Side-chain replacements in a nanobody against an archaeal calcium binding protein

The target was the calcium binding protein SSO6904 domain-containing protein of Sulfodiicoccus acidiphilus.

Target sequence: MMEDPDFKELRKFKGKVDVKGVESILQEVVSEIEMGSSVTNALIYVYSLHYSEVRSYRELFNVITKLMEKFAGKLGADNVANLIRDSLK

Starting nanobody, numbered sequentially along the chain: QVQLVESGGGLVQAGGSLRLSCAASGRTFDLIFVGWFRQAPGKEREIVGAIFLDVELTYYADSVRGRVTISRDYAQNTVYLQMNSLKPEDTAVYYCAALSRPLKGSLVRLEDFDYWGQGTQVTVSS

The predicted pose of the binder on its target:
């Protein structure tokens, strides 16, 4: 994941987004996956709950979506979420 | 209110391709999610796939996965369903649907959608 171009792209948003808000959304996604939702369905559901923030940060959430879809199954959704949060701090 | 109009249906031979369009008009700014559904005679309406309008996030039903693509055109308020490798069992009336409210759960369901088009017929001959 660390060498993935999409992960490196997260650096563009460092210092430019509400990291606590993004982390909160990611933790809701993680919770849905842990309750049995597919990665895609979890993302769709949680983003619908927070559509104003997702719309405001489209490019960031596009990158987050790609990372979750590529790595959540391999590394665990919580680990992917933590790596994303840490990259945005 | 939002109005949805499907177009692009027709008769196509098995193995062929078809692109359906869903044109949205009215107060479309608040739309979150657009889905494509289909209903064959005597069967329940079922999801084909859906797209979240603000990010590149799409869902596809297993029965069509790998054969369909949903895309959008912001400039024309239009969502497309590209269907390839069509089979006779894809014969159905195809509907687009949209919603402006959060989903009620992680499973995309017919009852979650507020706005519906009138449908376009797709017929796949053998």
């Amino acid at each position: 994941m660390m060498e993935d171009p999409d992960f490196k792209e997260l650096r563009k948003f460092k210092g430019k987004v509400d990291v606590k808000g993004v982390e909160s959304i990611l933790q809701e996604v993680v919770s849905e996956i842990e309750m049995g939702s597919s990665v895609t369905n979890a993302l769709i559901y949680v983003y619908s709950l927070h559509y104003s923030e997702v719309r405001s940060y489209r490019e960031l959430f596009n990158v987050i979506t790609k990372l979750m879809e590529k790595f959540a199954g391999k590394l665990g959704a919580d680990n992917v979420a933590n790596l994303i949060r840490d990259s945005l701090k | 209110q939002v109005q949805l109009v499907e177009s692009g249906g027709g008769l196509v031979q098995a193995g062929g391709s078809l692109r359906l369009s869903c044109a949205a008009s009215g107060r479309t700014f608040d739309l979150i999610f657009v889905g494509w559904f289909r209903q064959a005679p005597g069967k329940e309406r079922e999801i084909v796939g859906a797209i979240f309008l603000d990010v590149e996030l799409t869902y596809y039903a297993d029965s069509v996965r790998g054969r369909v693509t949903i895309s959008r055109d912001y400039a024309q308020n239009t969502v497309y369903l590209q269907m390839n490798s069509l089979k006779p069992e894809d014969t159905a009336v195809y509907y687009c649907a949209a919603l402006s409210r959060p989903l009620k759960g992680s499973l995309v369901r017919l009852e979650d959608f507020d706005y519906w088009g009138q449908g376009t017929q797709v017929t796949v001959s053998s």

All structures and binding changes described here were computed, not measured.

The first variant changed the binder's phenylalanine 52 to serine in CDR2, removing a ring that lay against the target's Tyr47, Ser48 and Val54. The replacement was predicted to be harmless, and the starting design remained the running best. Serine made no lasting contact, but the binder's Glu56 gained a salt bridge to the target's Lys66, which may have compensated.

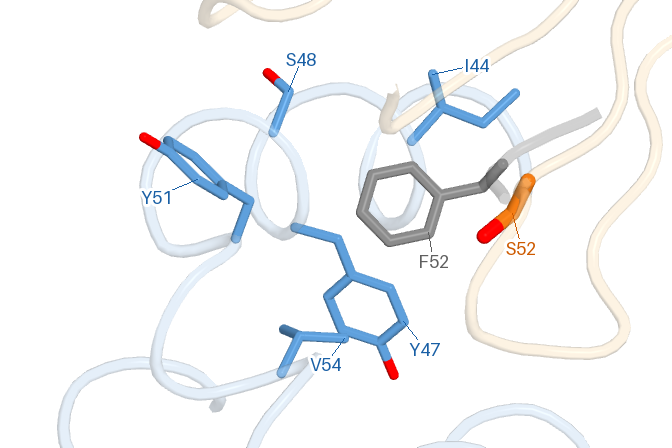
Phenylalanine 52 to serine near the target's Tyr47, Ser48 and Val54, with the old side chain gray, the new one orange and target residues blue. Throughout, dashed lines are the polar contacts of just the one model drawn; some don't hold up in repeat predictions, and the text doesn't count them.

Next came leucine 57 to isoleucine in CDR2 and leucine 103 to isoleucine in CDR3. The former leucine touched the target's Leu43, Ile44, Tyr47 and Thr65; the latter touched Ile44 and Tyr45 and hydrogen-bonded through its backbone to Ser48. Computed binding went down sharply. The binder's Ile57 lost Leu43, Ile103 only grazed the target, and Ser106 lost its hydrogen bonds. Isoleucine branches closer to the backbone than leucine, which probably spoiled the fit at one or both sites.

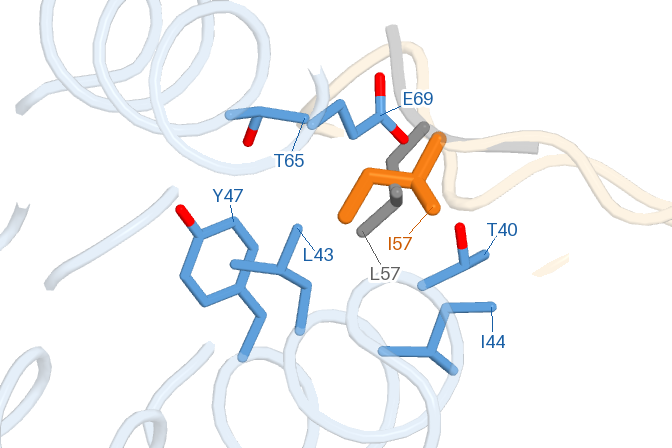
Leucine 57 to isoleucine beside the target's Leu43, Ile44, Tyr47 and Thr65.

Another variant combined leucine 57 to tyrosine, tyrosine 59 to histidine and leucine 103 to histidine. Both leucines bordered the target's Ile44, while the tyrosine, in CDR2, only brushed Thr40, Asn41 and Ile44. The combination was far inferior by the score and yielded no reliable model of the complex. Polar rings may have been poor substitutes for the greasy leucines, though no single replacement could be blamed.

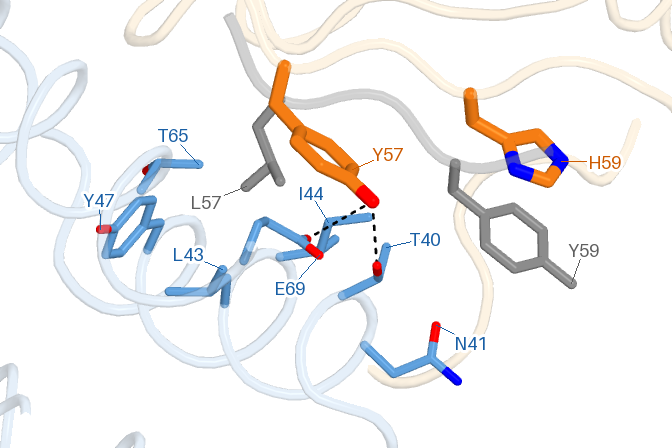
Leucine 57 to tyrosine and tyrosine 59 to histidine near the target's Thr40, Ile44 and Tyr47.

In CDR3, valine 108 to isoleucine altered a residue that scarcely reached the target's Ile44. This variant was predicted to bind more tightly and became the running best. The new side chain rested against Ile44, suggesting that one extra carbon closed a small hydrophobic gap.

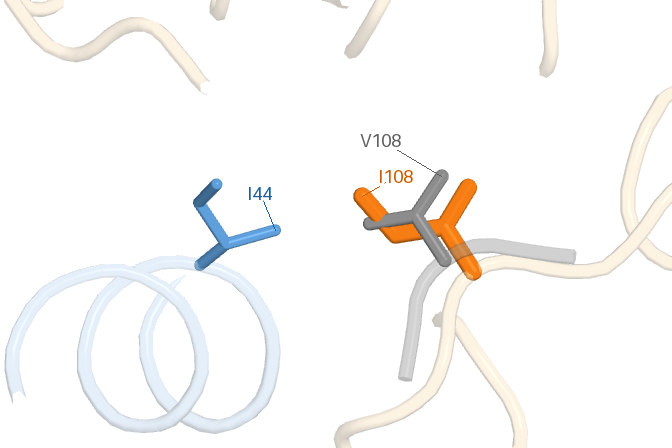
Valine 108 to isoleucine beside the target's Ile44.

Isoleucine 32 to leucine in CDR1 was then combined with phenylalanine 52 to leucine and tyrosine 59 to tryptophan. The old residues touched, respectively, the target's Tyr51; Tyr47, Ser48 and Tyr51; and Asn41 and Ile44. The set was computed to be unfavorable. The binder's Leu32 added Ser48, Leu52 kept only Tyr47, and Trp59 hydrogen-bonded to Asn41. Meanwhile the binder's Glu56 and Leu57 lost the target's Asn62 and Thr65, so CDR2 may have shifted at a net cost.

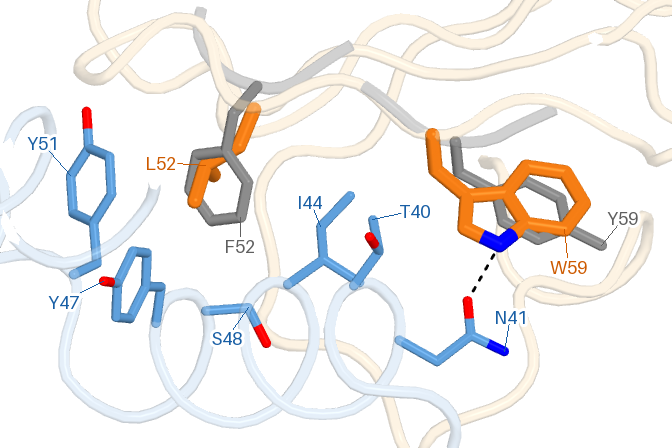
Phenylalanine 52 to leucine and tyrosine 59 to tryptophan near the target's Asn41, Ile44 and Tyr47.

The following variant paired phenylalanine 33 to leucine in CDR1 with serine 106 to proline in CDR3. The phenylalanine met the target's Ile44, and the serine touched Tyr45 and hydrogen-bonded to Ser37 and Asn41. Computed binding went up, and both replacements joined the running best. The binder's Leu33 kept Ile44, while Pro106 kept Tyr45 but gave up the hydrogen bonds. Proline may have stiffened the loop, or leucine may have fitted more neatly; the two were not separated.

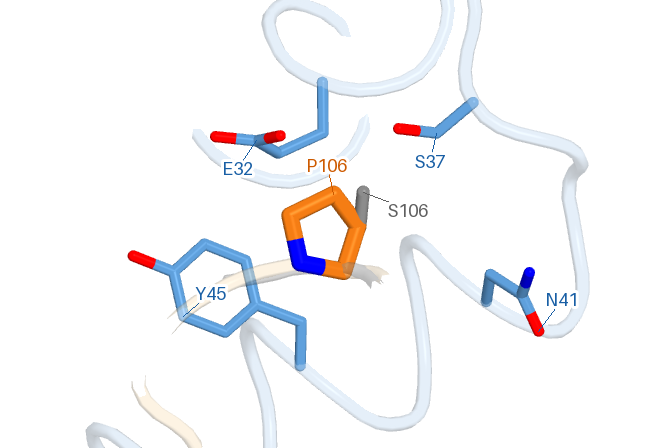
Serine 106 to proline among the target's Glu32, Ser37, Asn41 and Tyr45.

Glutamate 56 to arginine in CDR2 came with glycine 105 to serine in CDR3. The glutamate's backbone hydrogen-bonded to the target's Asn62, and the glycine skimmed Tyr45. Computed binding held steady. Arginine kept the bond despite bringing positive charge near the target's Lys66, and serine remained peripheral. A backbone bond can survive a side-chain swap, which probably explained the tolerance.

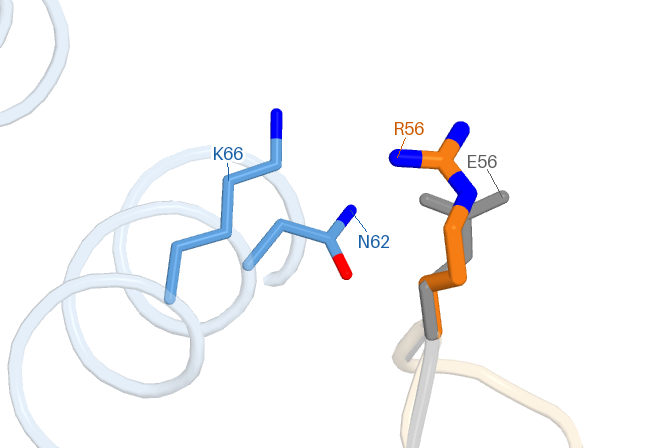
Glutamate 56 to arginine near the target's Asn62 and Lys66.

Glycine 105 to serine, at the fringe of the target's Tyr45, was also tried with aspartate 114 to glutamate, at a CDR3 position without steady target contact. The pair was predicted to be harmless. Neither new residue engaged the target appreciably, although the binder's Pro106 reached the target's Ser37.

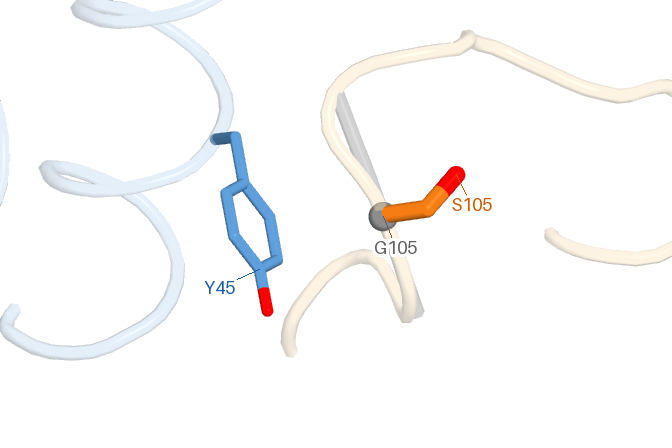
Glycine 105 to serine near the target's Tyr45.

Glutamate 56 to arginine, glycine 105 to serine and aspartate 114 to glutamate were then combined, at sites whose only firm contact was the backbone bond to the target's Asn62. The variant was level with the running best by the score. That bond persisted, and the new side chains seemingly added little.

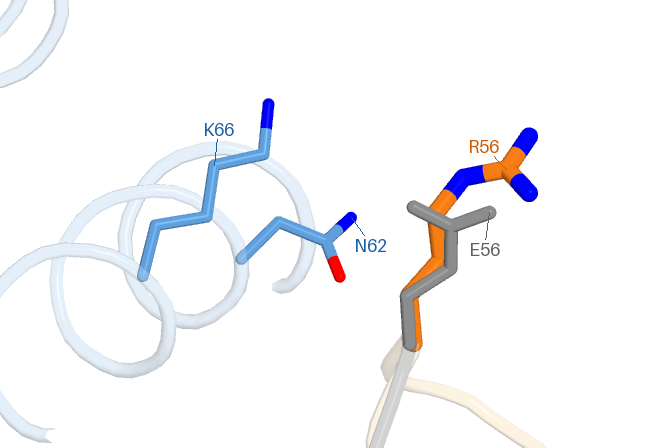
Glutamate 56 to arginine with the target's Asn62 and Lys66.

Isoleucine 32 to tryptophan, phenylalanine 52 to methionine and tyrosine 59 to histidine followed. The first two old residues shared the target's Ser48 and Tyr51, while the tyrosine touched Thr40 and Asn41. Computed binding barely moved. The binder's Trp32 and Met52 both reached the target's Ile44, and His59 hydrogen-bonded to Asn41. However, the binder's Leu33 lost Ile44 and Pro102 lost Ser48, so new contacts apparently just displaced old ones.

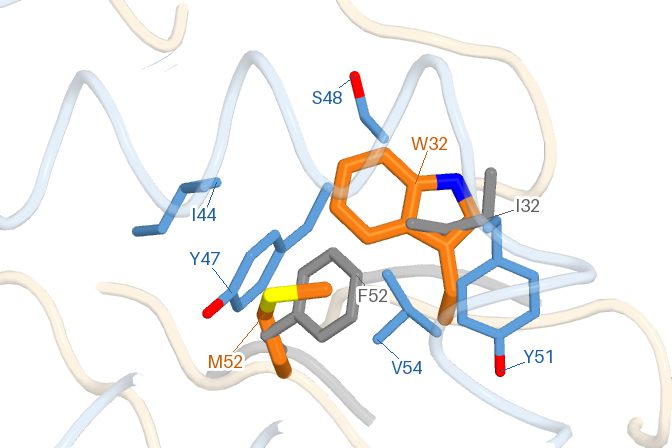
Phenylalanine 52 to methionine and isoleucine 32 to tryptophan near the target's Ile44, Ser48 and Tyr51.

Valine 55 to phenylalanine in CDR2 was joined by tyrosine 59 to arginine and leucine 103 to asparagine. The valine lay against the target's Phe61 and Asn62, the tyrosine against Thr40 and Asn41, and the leucine against Ile44, Tyr45 and Ser48. This variant was predicted to bind far more weakly, and its placement on the target was uncertain. Crowding at 55 or lost hydrophobic contact at 103 were plausible causes.

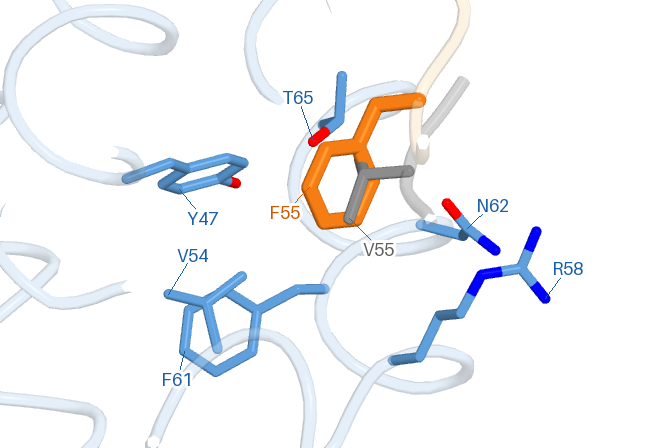
Valine 55 to phenylalanine near the target's Tyr47, Phe61 and Asn62.

Within CDR2, aspartate 54 to valine accompanied leucine 57 to valine. The aspartate formed salt bridges with the target's Arg55 and Arg58 and a hydrogen bond to Tyr51, and the leucine sat among Leu43, Ile44, Tyr47 and Thr65. The pair was computed to be neutral. The binder's Val54 nestled against all three former partners, and Val57 lost only Leu43. Exposed salt bridges compete with water, so nonpolar contact may have served about equally well.

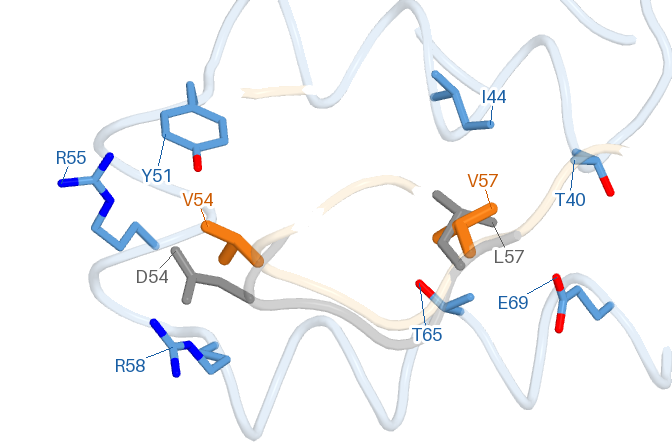
Leucine 57 to valine and aspartate 54 to valine near the target's Ile44, Tyr51, Arg55 and Arg58.

The next variant carried leucine 33 to tyrosine, aspartate 54 to serine and, in CDR3, proline 102 to glutamate. The leucine touched the target's Ile44, the aspartate paired with Arg55 and Arg58, and the proline lay over Ser48 and Leu49. Together they were predicted to be very harmful. The binder's Tyr33 hydrogen-bonded to the backbone of the target's Ile44, but Ser54 lost the salt bridges and Glu102 put a charge against Leu49. That charge, or the loss of proline's rigidity, could have been costly.

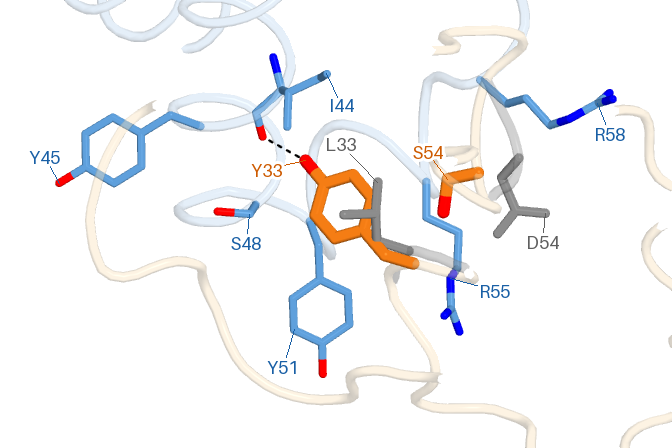
Aspartate 54 to serine and leucine 33 to tyrosine near the target's Ile44, Arg55 and Arg58.

Glycine 105 to serine was then tested alone, at its marginal contact with the target's Tyr45. Computed binding was essentially unchanged. Serine stayed on the rim, and the binder's Pro106 again met the target's Ser37, apparently to little effect.

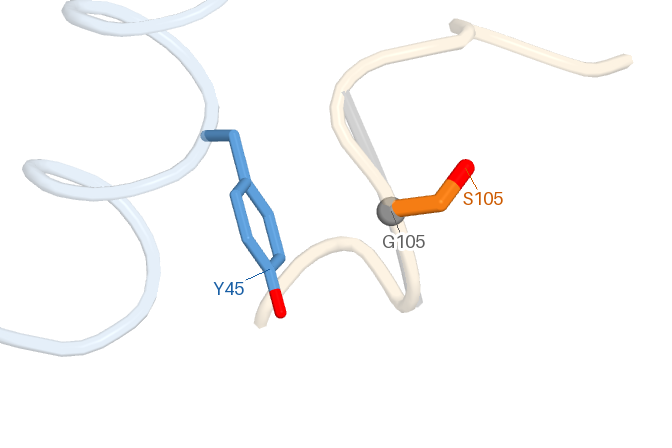
Glycine 105 to serine beside the target's Tyr45.

Leucine 103 to valine was paired with glycine 105 to leucine, changing a residue in close contact with the target's Ile44, Tyr45 and Ser48 and another that skirted Tyr45. Computed binding went down steeply. The binder's Val103 kept only the backbone bond to Ser48. Its Leu105 reached the target's Ile44 and its Lys104 formed a salt bridge with Glu32, but its Leu33, Pro106 and Ile108 all lost hydrophobic contacts. CDR3 seemed to have rearranged into a poorer fit.

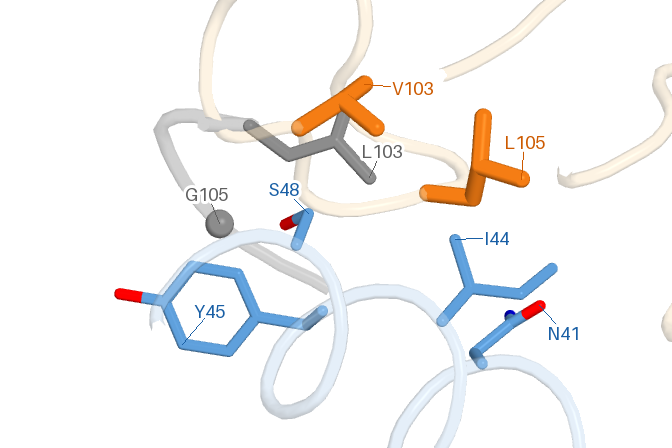
Leucine 103 to valine and glycine 105 to leucine near the target's Ile44, Tyr45 and Ser48.

Leucine 57 to tryptophan, on its own, probed the site formed by the target's Leu43, Ile44, Tyr47 and Thr65. It was computed to be strongly unfavorable. Tryptophan hydrogen-bonded to the target's Glu69 but left Leu43 and Tyr47, and the binder's Val55 lost Phe61 and Asn62. The ring was probably too large and pushed the loop aside.

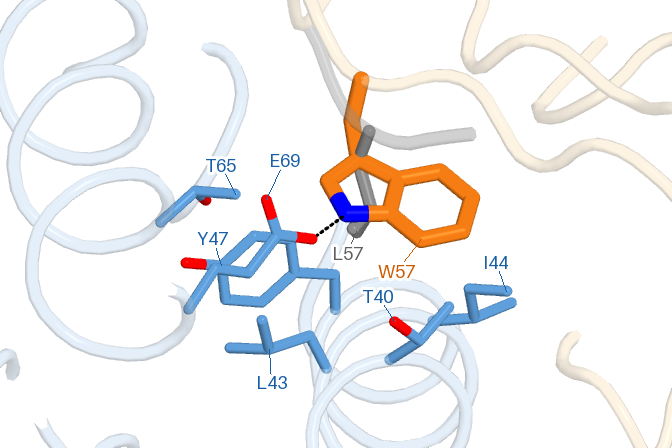
Leucine 57 to tryptophan among the target's Leu43, Tyr47, Thr65 and Glu69.

Leucine 31 to phenylalanine in CDR1 came with phenylalanine 52 to proline and isoleucine 108 to valine. The leucine's backbone bonded to the target's Tyr51, the phenylalanine touched Tyr47, Ser48 and Tyr51, and the isoleucine met Ile44. The variant tied with the running best by the score. The backbone bond moved to the target's Arg55, and the binder's Val108 drew back from Ile44 while Pro52 reached it, perhaps offsetting that loss.

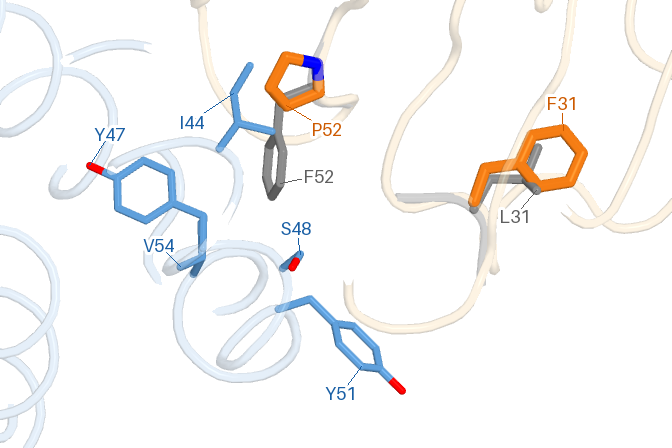
Phenylalanine 52 to proline and leucine 31 to phenylalanine near the target's Ile44, Tyr47 and Tyr51.

Phenylalanine 52 to alanine was combined with glutamate 56 to arginine and glycine 105 to serine. The old residues respectively lay against the target's Tyr47, Ser48 and Tyr51, bonded to Asn62, and grazed Tyr45. The set was predicted to be helpful and became the running best. Because the other two replacements had been neutral together, alanine appeared to make the difference in this combination. Yet it made no steady target contact, and serine there had been neutral in the starting design, so the contacts left the gain unexplained.

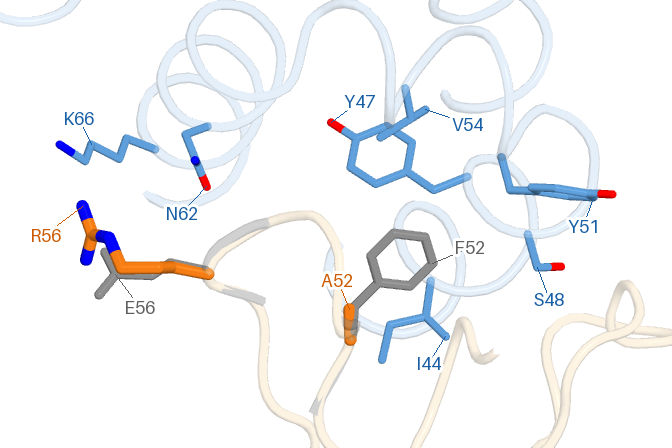
Glutamate 56 to arginine and phenylalanine 52 to alanine near the target's Tyr47, Ser48, Asn62 and Lys66.

Aspartate 54 to glutamate was tried with arginine 56 to aspartate and proline 106 to alanine. The aspartate bridged the target's Arg55 and Arg58, the arginine bonded to Asn62 near Lys66, and the proline touched Glu32, Ser37, Asn41 and Tyr45. The variant was predicted to bind more weakly and was dropped. The binder's Asp56 removed the like-charge pairing, but Glu54 lost Arg58 and Ala106 lost Glu32 and Ser37. Those losses, or a looser loop, may have outweighed any relief.

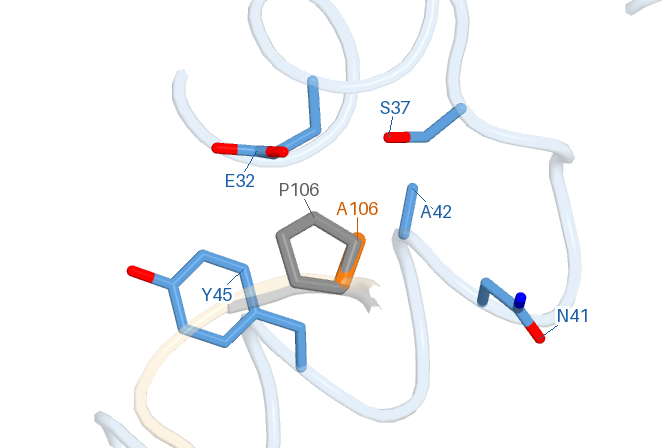
Proline 106 to alanine among the target's Glu32, Ser37, Asn41 and Tyr45.

The best design overall carried Leu33, Ala52, Arg56, Ser105, Pro106 and Ile108. It was far superior to the start by the score, with a confidently predicted interface.

Final sequence: QVQLVESGGGLVQAGGSLRLSCAASGRTFDLILVGWFRQAPGKEREIVGAIALDVRLTYYADSVRGRVTISRDYAQNTVYLQMNSLKPEDTAVYYCAALSRPLKSPLIRLEDFDYWGQGTQVTVSS

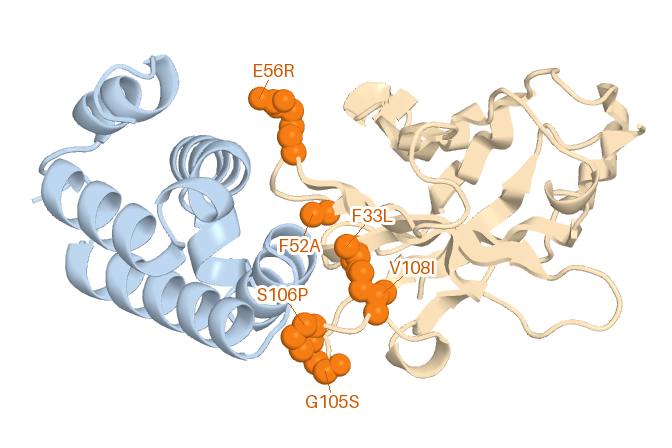
The final complex, with the target pale blue, the binder pale orange and side chains that differ from the start as orange spheres.

The predictions favored moderately sized hydrophobic side chains around the target's Ile44, supplied by the binder's Leu33, Leu57, Leu103 and Ile108. Position 57 accepted valine in one combination but not tryptophan. Every variant replacing Leu103 fared much worse, though each carried other changes. Around this core, the favored design placed Ile32 and Pro102 near the target's Ser48, Val55 against Phe61, Tyr59 by Asn41, and Pro106 against Tyr45.

Aspartate at binder position 54 suited the target's Arg55 and Arg58, although valine was tolerated. Position 56 contributed mainly through its backbone, and 52 needed no large side chain. The predictions argued against bulky rings at 57 and, less certainly, against bulk at 55, charge at 102, and polar or beta-branched residues at 103. Added hydrogen bonds or salt bridges did not rescue variants that disturbed the hydrophobic fit.